# Reshaping a minibinder for the cyanobacterial protein Sll0943

The starting design was a helical minibinder of 89 residues that rested mainly its third and fourth helices against Sll0943, a protein from Cyanophyceae.

The target sequence, possibly one domain of the protein: MLKILQKLLIGVLTLCPSMALAGVPNGTWLSQPQIRFYASQNALDQVMKDIQSQGYRLVFLDFRGVADDVQEQISQQARNHNLIPIAWVQSPQYRRLTIEQIINEARHTDGLQVDDHFFANYSSRDFEYLANQYRKFIFCSIQPFQKNLVPRYGCNQIDVQCYTSPTFKQCLNLANQLNAVVSLYEKDTFKYREQIGGKNFNVFLWPYTNQRIYDTGNFR

The starting binder: NLLKEIIELNVEIVNLSDSDKEEKEKKLSKAVDVFKELIKETGKDVFESFFDLSEAAEKYFKENNIDEKTQGLVLGLIWLVPVKVYNEE

Structure prediction before any mutation:
Amino acid sequence: MLKILQKLLIGVLTLCPSMALAGVPNGTWLSQPQIRFYASQNALDQVMKDIQSQGYRLVFLDFRGVADDVQEQISQQARNHNLIPIAWVQSPQYRRLTIEQIINEARHTDGLQVDDHFFANYSSRDFEYLANQYRKFIFCSIQPFQKNLVPRYGCNQIDVQCYTSPTFKQCLNLANQLNAVVSLYEKDTFKYREQIGGKNFNVFLWPYTNQRIYDTGNFR
Amino acid sequence: NLLKEIIELNVEIVNLSDSDKEEKEKKLSKAVDVFKELIKETGKDVFESFFDLSEAAEKYFKENNIDEKTQGLVLGLIWLVPVKVYNEE
């Protein structure tokens, strides 16, 4: 009896491989305009609930020009919905921050993100100092051409930006070599679904095809 | 200035009554067209242009003493305009 059930279960799994190949949502971004909009609509709880309901675990938060109490509120709402809030640090592209100032951008979150602009403009010694001083989650997002700038350690997650170039297949191969996740535009998660397979993916900016801004806001 | 034109269109949309949905959509469609022109003139991608628009909106709000509620609604449209352009591409 038990051996027959085990053989049947194995046979079913091998006949339905597509059930095992769905990509796994990992993280998404909220820009400063989105954060301020949702705050103005008292919708910080709802947007975090919506993000969680789509299977995400990380939310990257652009705090430029966001009031400190709103930064604290949205970070807490993320935690209330089992999301890890991560400060989306935009240095030096907005203005150049010291390492201490970068850490301060994450004062309300459970992690920080540095990106391709950081790795283009700060030294490996600067990153080493950041990683030694900030003992929480560090998310490292790079463009494919920066593969040789990736730190050997200190990044809890590496993300490869697969938005435009090289081809998605080449970008995915690089991410696999780096044991990294890929970030995509929402359309590309559908377009490349088969190539993504079961890999974790990030979606740049929460989300274009979901019109939830009208559902959670008083846009009139 | 194309950025200012988009922002002013979005402010006009926010100031229309709820019964003016057709006019809101016409103005939104025009804001989308101006955003496409902005992309063409600057050579920036949709999201670079979105961040430029966001920064310009913050300056506009300060210079024109825009109230907090209006700022929030305009920022929602500032995000929606690039989304519509991206979805057409």

On the binder's helix 3, Phe47, Phe50 and Phe51 covered a largely hydrophobic target patch that included Pro33, Trp88, Tyr185, Phe204 and Leu205. Along helix 4, Gln71 hydrogen-bonded to target Arg36, Trp79 lay against target Gln34 and Pro207, and Tyr86 made a backbone hydrogen bond to target Lys187.

All structures here were computed, so every effect on binding is a prediction rather than a measurement. Each variant was made from the current lead, the best design up to that point.

## Phe47 to Met, Leu77 to Val

Binder Phe47 sat among target Tyr185, Phe204, Leu205 and Tyr208, while Leu77 met target Phe219. Changing them to Met and Val was predicted to be severely damaging, and the starting design stayed. The model could not place this variant reliably, so lost hydrophobic packing is only a possible explanation.

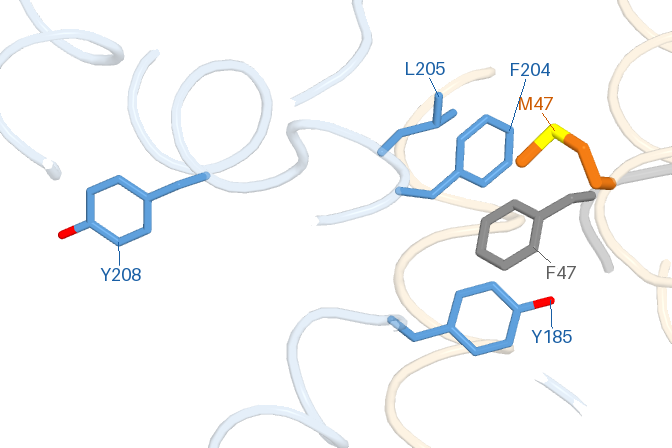
Phe47 to Met near target Tyr185, Phe204, Leu205 and Tyr208, with the old side chain gray, the new one orange and target residues blue. Only one of the repeated predictions is pictured each time, with dashes for its possible hydrogen bonds; the text follows the consensus of the predictions, so the two can differ.

## Glu58 to Asp, Gly72 to Asp

Glu58 on helix 3 grazed target Gln32 and Arg36, and Gly72 on helix 4 skimmed target Phe37 and Ser40. With Asp at both positions, the design was far more likely to bind, by the model, and became the current lead.

Both aspartates formed salt bridges with target Arg36. Asp58 also hydrogen-bonded to target Gln32, and Asp72 rested on target Ser40. Bracketing the positive arginine with negative charges probably helped, though neither change was tested alone.

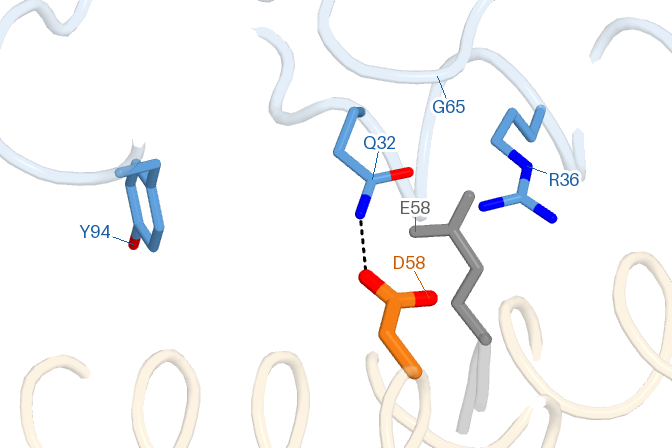
Glu58 to Asp beside target Gln32, Arg36 and Tyr94.

## Trp79 to Thr, Asn87 to Asp

Binder Trp79 now spanned target Gln34, Leu205, Pro207 and Asn210, while Asn87 brushed target Lys187. Substituting Thr and Asp was predicted to be damaging. Thr79 reached only target Pro33 and Gln34, and Asp87 had no lasting partner. Losing the broad indole ring may have outweighed a new salt bridge from binder Glu55 to target Arg64.

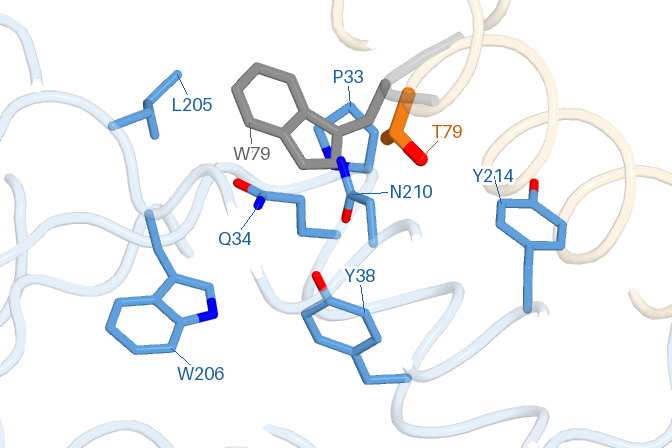
Trp79 to Thr with target Pro33, Gln34, Leu205 and Asn210.

## Phe50 to Tyr, Trp79 to Thr

Binder Phe50, which touched target Ser31, Pro33 and Leu205, became Tyr, and Thr again replaced Trp79 over target Gln34 and Pro207. By the model, this variant was less likely to bind than the current lead. Tyr50 hydrogen-bonded to target Ser31 and Thr79 to target Asn210, but these bonds apparently could not make up for the tryptophan's packing.

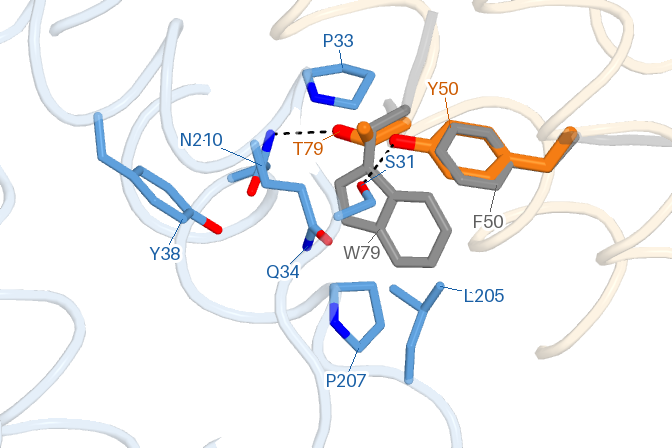
Trp79 to Thr and Phe50 to Tyr near target Ser31, Gln34 and Asn210.

## Phe47 to Leu, Phe50 to Trp

On helix 3, Leu replaced Phe47 against target Tyr185 and Leu205, and Trp replaced Phe50 against target Ser31, Pro33 and Leu205. The pair was predicted to be very damaging. Leu47 kept its neighbors and added target Phe204, but Trp50 retained only Pro33, and binder Tyr86 lost its backbone bond to target Lys187. The larger ring may have fitted poorly and shifted the binder.

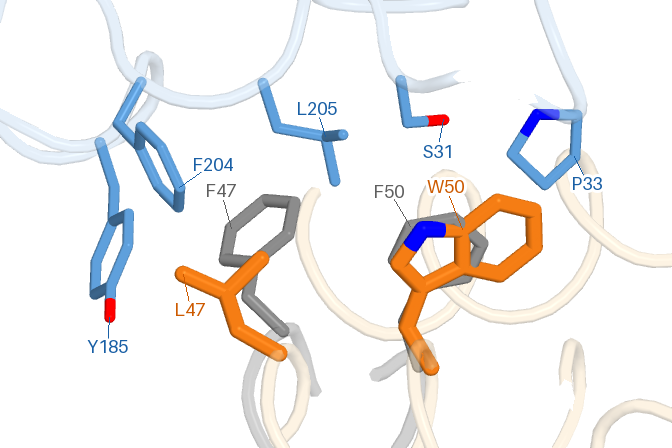
Phe50 to Trp and Phe47 to Leu with target Pro33, Tyr185, Phe204 and Leu205.

## Asp58 to Ser, Tyr86 to Lys

Binder Asp58 engaged target Gln32 and Arg36, while Tyr86 hydrogen-bonded to target Glu186 and Lys187. With Ser and Lys in their places, binding was far less likely, by the model. No dependable bound arrangement emerged, plausibly because two separate polar anchors were disturbed at once.

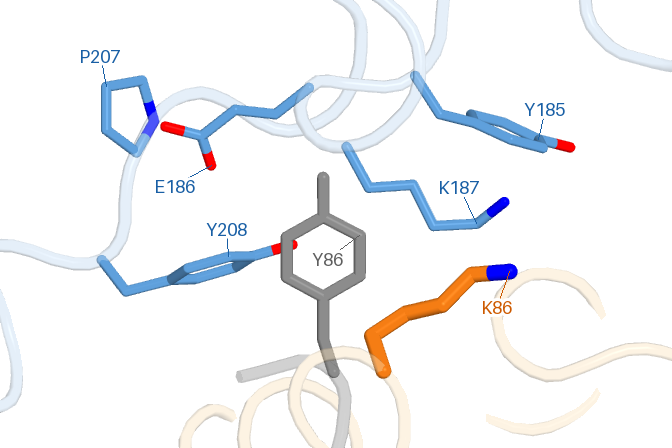
Tyr86 to Lys near target Tyr185, Glu186 and Lys187.

## Gln71 to Asp, Glu89 to Gln

Binder Gln71, hydrogen-bonded to target Arg36, became Asp, and the terminal Glu89, in light contact with target Lys187, became Gln. This was predicted to be strongly damaging. Another acid near Arg36 might seem attractive, but the binder's position was too uncertain for contacts to explain the result.

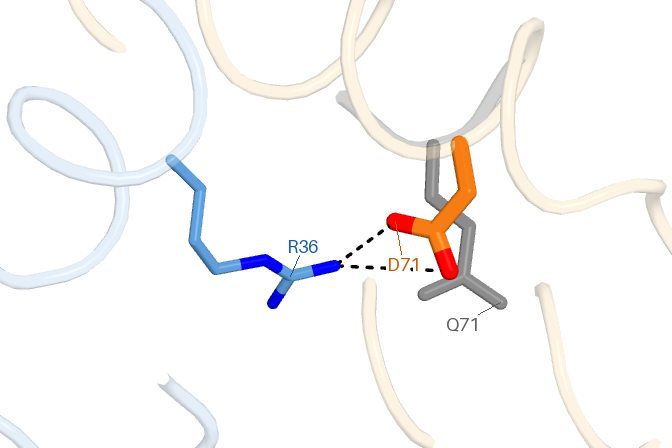
Gln71 to Asp beside target Arg36.

## Asp72 to Val, Trp79 to Thr

On helix 4, Val replaced Asp72, a charge partner of target Arg36, and Thr replaced Trp79 over target Gln34, Leu205 and Pro207. The model made this variant much less likely to bind. Val72 touched only target Ser40, and Thr79 only target Pro33 and Gln34. The missing salt bridge probably compounded the missing ring, despite a new bridge from binder Glu89 to target Lys187.

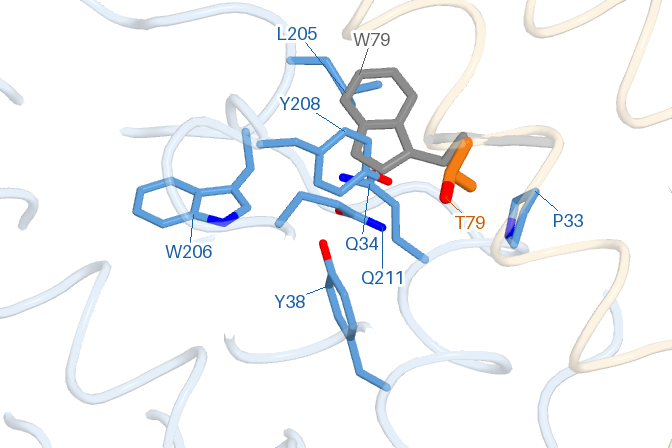
Trp79 to Thr near target Pro33, Gln34 and Leu205.

## Phe47 to Met, Leu73 to Ala

Binder Phe47 leaned on target Tyr185 and Leu205, and Leu73 on target Phe219. Changing them to Met and Ala was predicted to be highly damaging. As with the earlier Met47 variant, the model found no convincing placement. That cast suspicion on Met47, although both variants also shortened a leucine facing target Phe219.

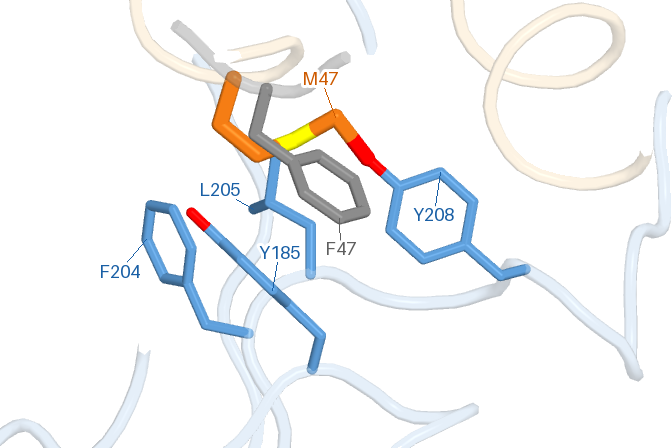
Phe47 to Met among target Tyr185, Phe204, Leu205 and Tyr208.

## Ser54 to Ala, Leu75 to Gly

Binder Ser54 lay just within reach of target Gln32 and Pro33, while Leu75 pressed against target Pro33 and Arg36. Trimming them to Ala and Gly left the design far less likely to bind, by the model. The variant lacked a hydroxyl and a hydrophobic side chain, but with no trustworthy complex, neither loss could be singled out.

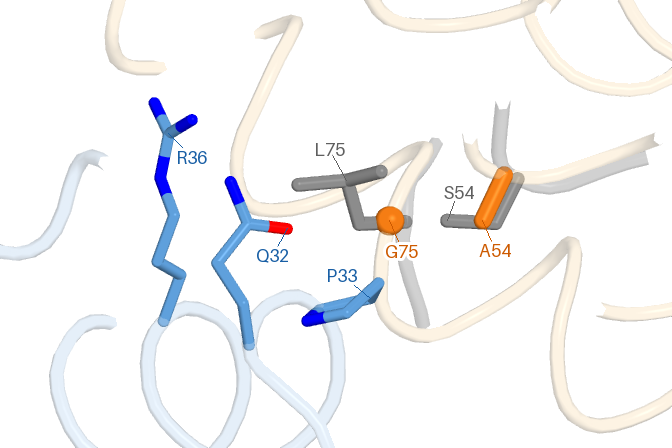
Leu75 to Gly and Ser54 to Ala with target Gln32, Pro33 and Arg36.

## Lys24 to Leu, Leu77 to Val

Lys24 on helix 2, which grazed target Phe219, became Leu, and binder Leu77, against target Tyr214 and Phe219, became Val. The predicted effect was very damaging. Both new residues contacted Phe219, but Val77 missed Tyr214, and binder Phe50 lost target Ser31 and Leu205. Valine is shorter than leucine and less suited to helices, which may have unsettled the fit.

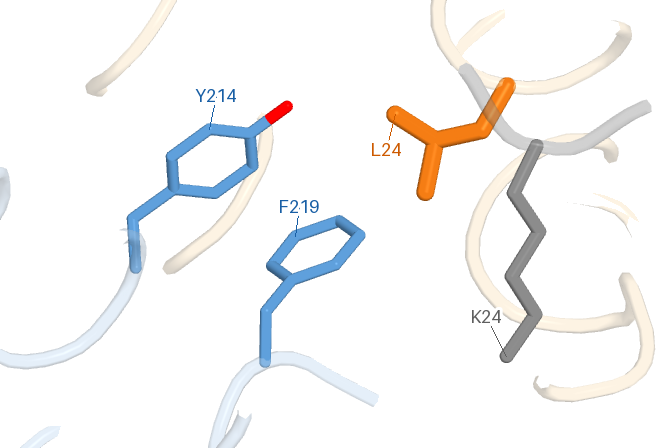
Lys24 to Leu near target Tyr214 and Phe219.

## Phe50 to Tyr, Phe51 to Met

Binder Phe50 covered target Ser31, Pro33 and Leu205, and Phe51 met target Trp88, Phe204 and Leu205. Changing them to Tyr and Met was predicted to be advantageous, and this variant became the current lead.

Tyr50 hydrogen-bonded to target Ser31 while still touching Leu205, and Met51 settled against target Trp88. Elsewhere, binder Glu55 gained a salt bridge to target Arg64. The added hydroxyl and flexible methionine may together have seated helix 3 better, suggesting that the earlier Tyr50 variant suffered from Thr79.

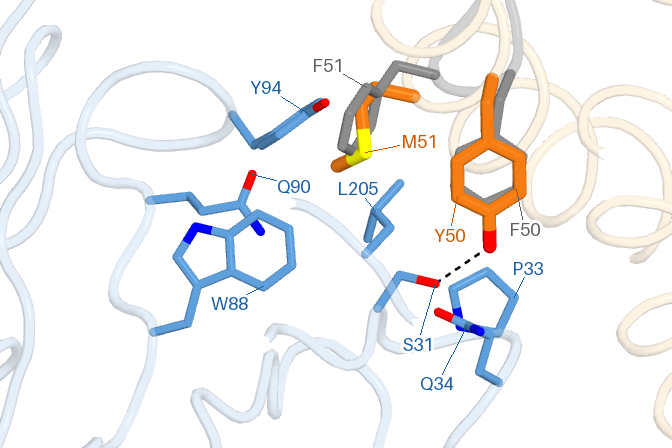
Phe51 to Met and Phe50 to Tyr with target Ser31, Trp88 and Leu205.

## Asp18 to Gln, Tyr50 to Ile

Asp18, in a binder loop, scarcely reached target Arg220, whereas Tyr50 held target Ser31 and Leu205. With Gln and Ile there, the model judged binding much less likely. Neither new residue kept a stable contact, and binder Asp45 let go of target Tyr185. Isoleucine, lacking tyrosine's reach and hydroxyl, was the likelier cause.

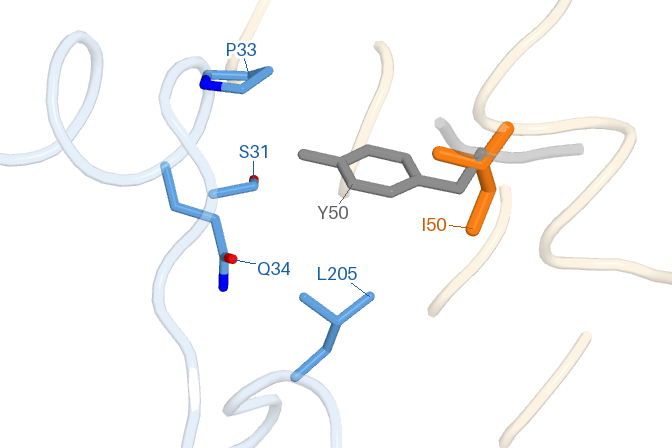
Tyr50 to Ile near target Ser31, Pro33 and Leu205.

## Phe47 to Trp, Val83 to Ile

Binder Phe47, against target Tyr185, Phe204 and Leu205, grew to Trp, and Val83, against target Tyr208, grew to Ile. Together they were predicted to be severely damaging. Trp47 kept the same partners, but Ile83 lost steady contact, and binder Asn87 lost a backbone bond to target Lys187. The added bulk may have displaced the end of helix 4.

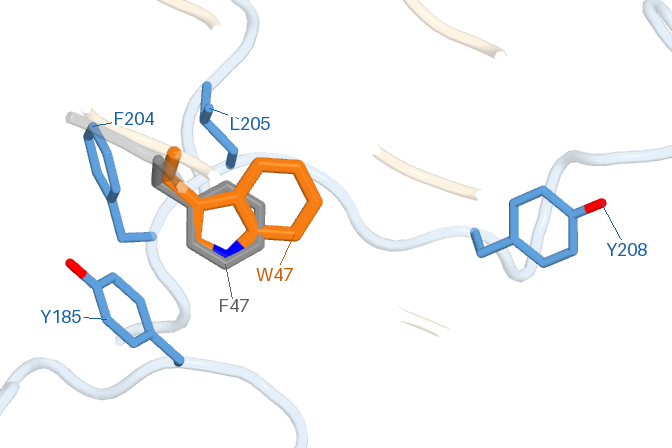
Phe47 to Trp among target Tyr185, Phe204, Leu205 and Tyr208.

## Glu55 to Tyr, Leu75 to Gly

Binder Glu55 formed a salt bridge with target Arg64 and touched Tyr94, while binder Leu75 lay on target Pro33 and Arg36. With Tyr and Gly, the design was more likely to bind, by the model, and became the current lead.

Tyr55 lay against target Arg64 and Tyr94, both flat partners suited to a ring, while Gly75 only skimmed the target. Binder Ser54 gained a hydrogen bond to target Arg64, and Asp58 switched its salt bridge from target Arg36 to Arg64. Binder Tyr50 and Met51 added contacts with target Pro33 and Phe204, respectively. Since Gly75 had fared badly alongside Ala54, its effect probably depends on its surroundings.

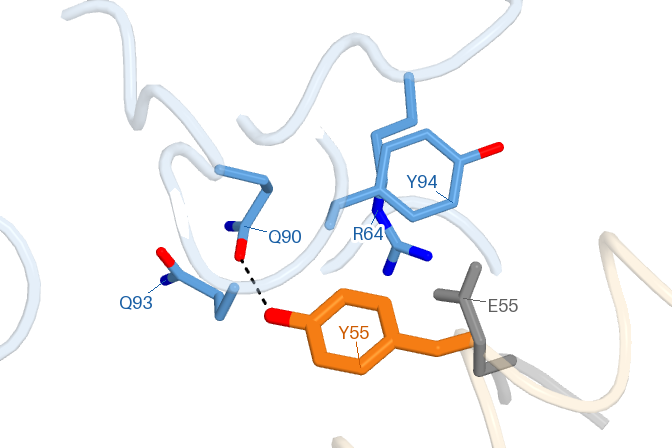
Glu55 to Tyr beside target Arg64 and Tyr94.

## Val83 to Ile, Glu89 to Thr

Binder Val83 now had no consistent partner, and Glu89 only brushed target Lys187. Changing them to Ile and Thr was predicted to be tolerated, with no clear gain, so the current lead stayed. Ile83 reached target Pro207, Thr89 remained peripheral, and binder Leu73 lost target Phe37. This hints that Trp47 was the problem in the earlier Ile83 variant, though the background differed.

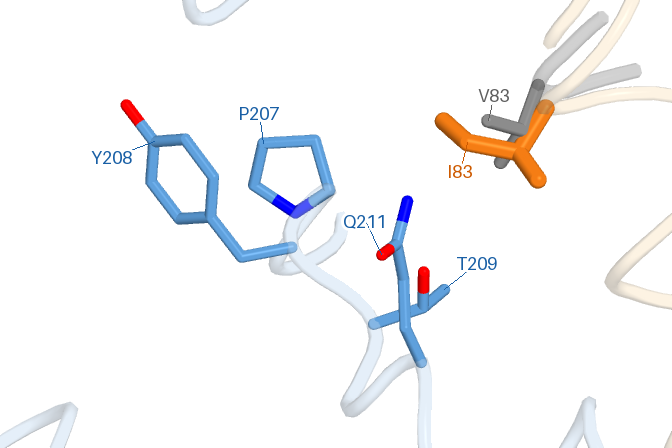
Val83 to Ile near target Pro207 and Tyr208.

## Phe47 to Tyr, Tyr50 to Leu

Binder Phe47 touched target Tyr185 and Phe204, and Tyr50 engaged target Ser31, Pro33 and Leu205. Replacing them with Tyr and Leu was predicted to be strongly damaging. Tyr47 preserved its packing, but Leu50 made only glancing contacts and could not hydrogen-bond to Ser31, making position 50 the more probable cause.

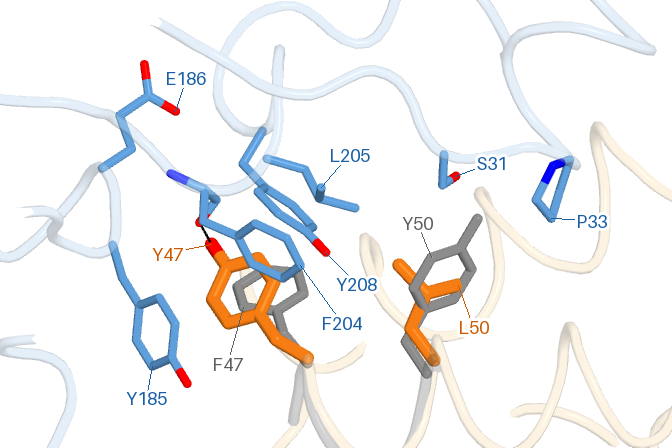
Phe47 to Tyr and Tyr50 to Leu with target Ser31, Tyr185, Phe204 and Leu205.

## Asp45 to Met, Gln71 to Leu

Asp45, in a binder loop, hydrogen-bonded to target Tyr185, as Gln71 did to target Arg36. With Met and Leu, binding was far less likely, by the model. The complex could not be modeled with confidence, perhaps because neither nonpolar side chain could supply those bonds.

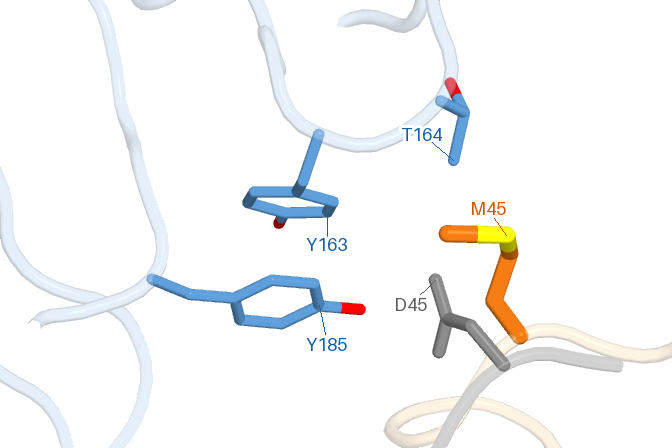
Asp45 to Met near target Tyr163, Thr164 and Tyr185.

## The resulting design

The best design was the variant that introduced Glu55 to Tyr and Leu75 to Gly. It also carried Glu58 to Asp, Gly72 to Asp, Phe50 to Tyr and Phe51 to Met. Its interface was confidently modeled, and it was predicted to be far more likely to bind than the start.

Its sequence: NLLKEIIELNVEIVNLSDSDKEEKEKKLSKAVDVFKELIKETGKDVFESYMDLSYAADKYFKENNIDEKTQDLVGGLIWLVPVKVYNEE

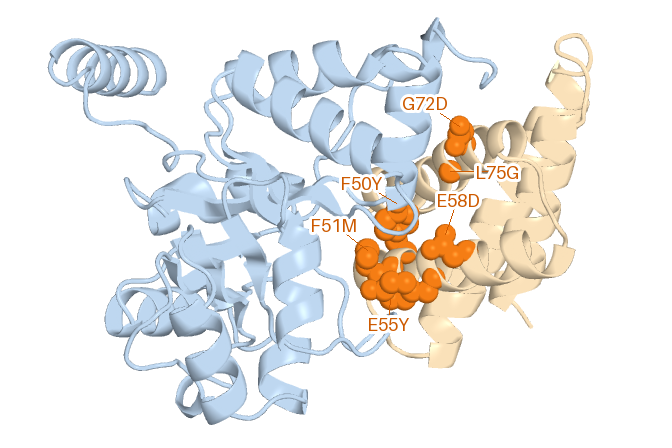
The whole final complex, with the target pale blue, the binder pale orange and side chains that differ from the start as orange spheres.

## What Sll0943 wants from a binder

Because changes came in pairs, these preferences are inferences. On the binder's helix 3, the predictions favor Phe47 against target Tyr185 and Phe204, and Tyr50 offering a hydroxyl to target Ser31. They also favor a hydrophobic residue such as Met51 on target Trp88, and Ser54, Tyr55 and Asp58 around target Arg64.

On helix 4, they favor polar and acidic partners for target Arg36, supplied by Glu68, Gln71 and Asp72. Larger side chains carry the rest: Leu73 and Leu77 on target Phe219, Trp79 across target Gln34, Leu205 and Pro207, and Tyr86 at target Glu186 and Lys187.

The predictions argue against replacing binder Phe47, putting an aliphatic residue or Trp at position 50, shrinking Leu77 or Trp79, or giving up the polar contacts at positions 45, 58, 71, 72 and 86.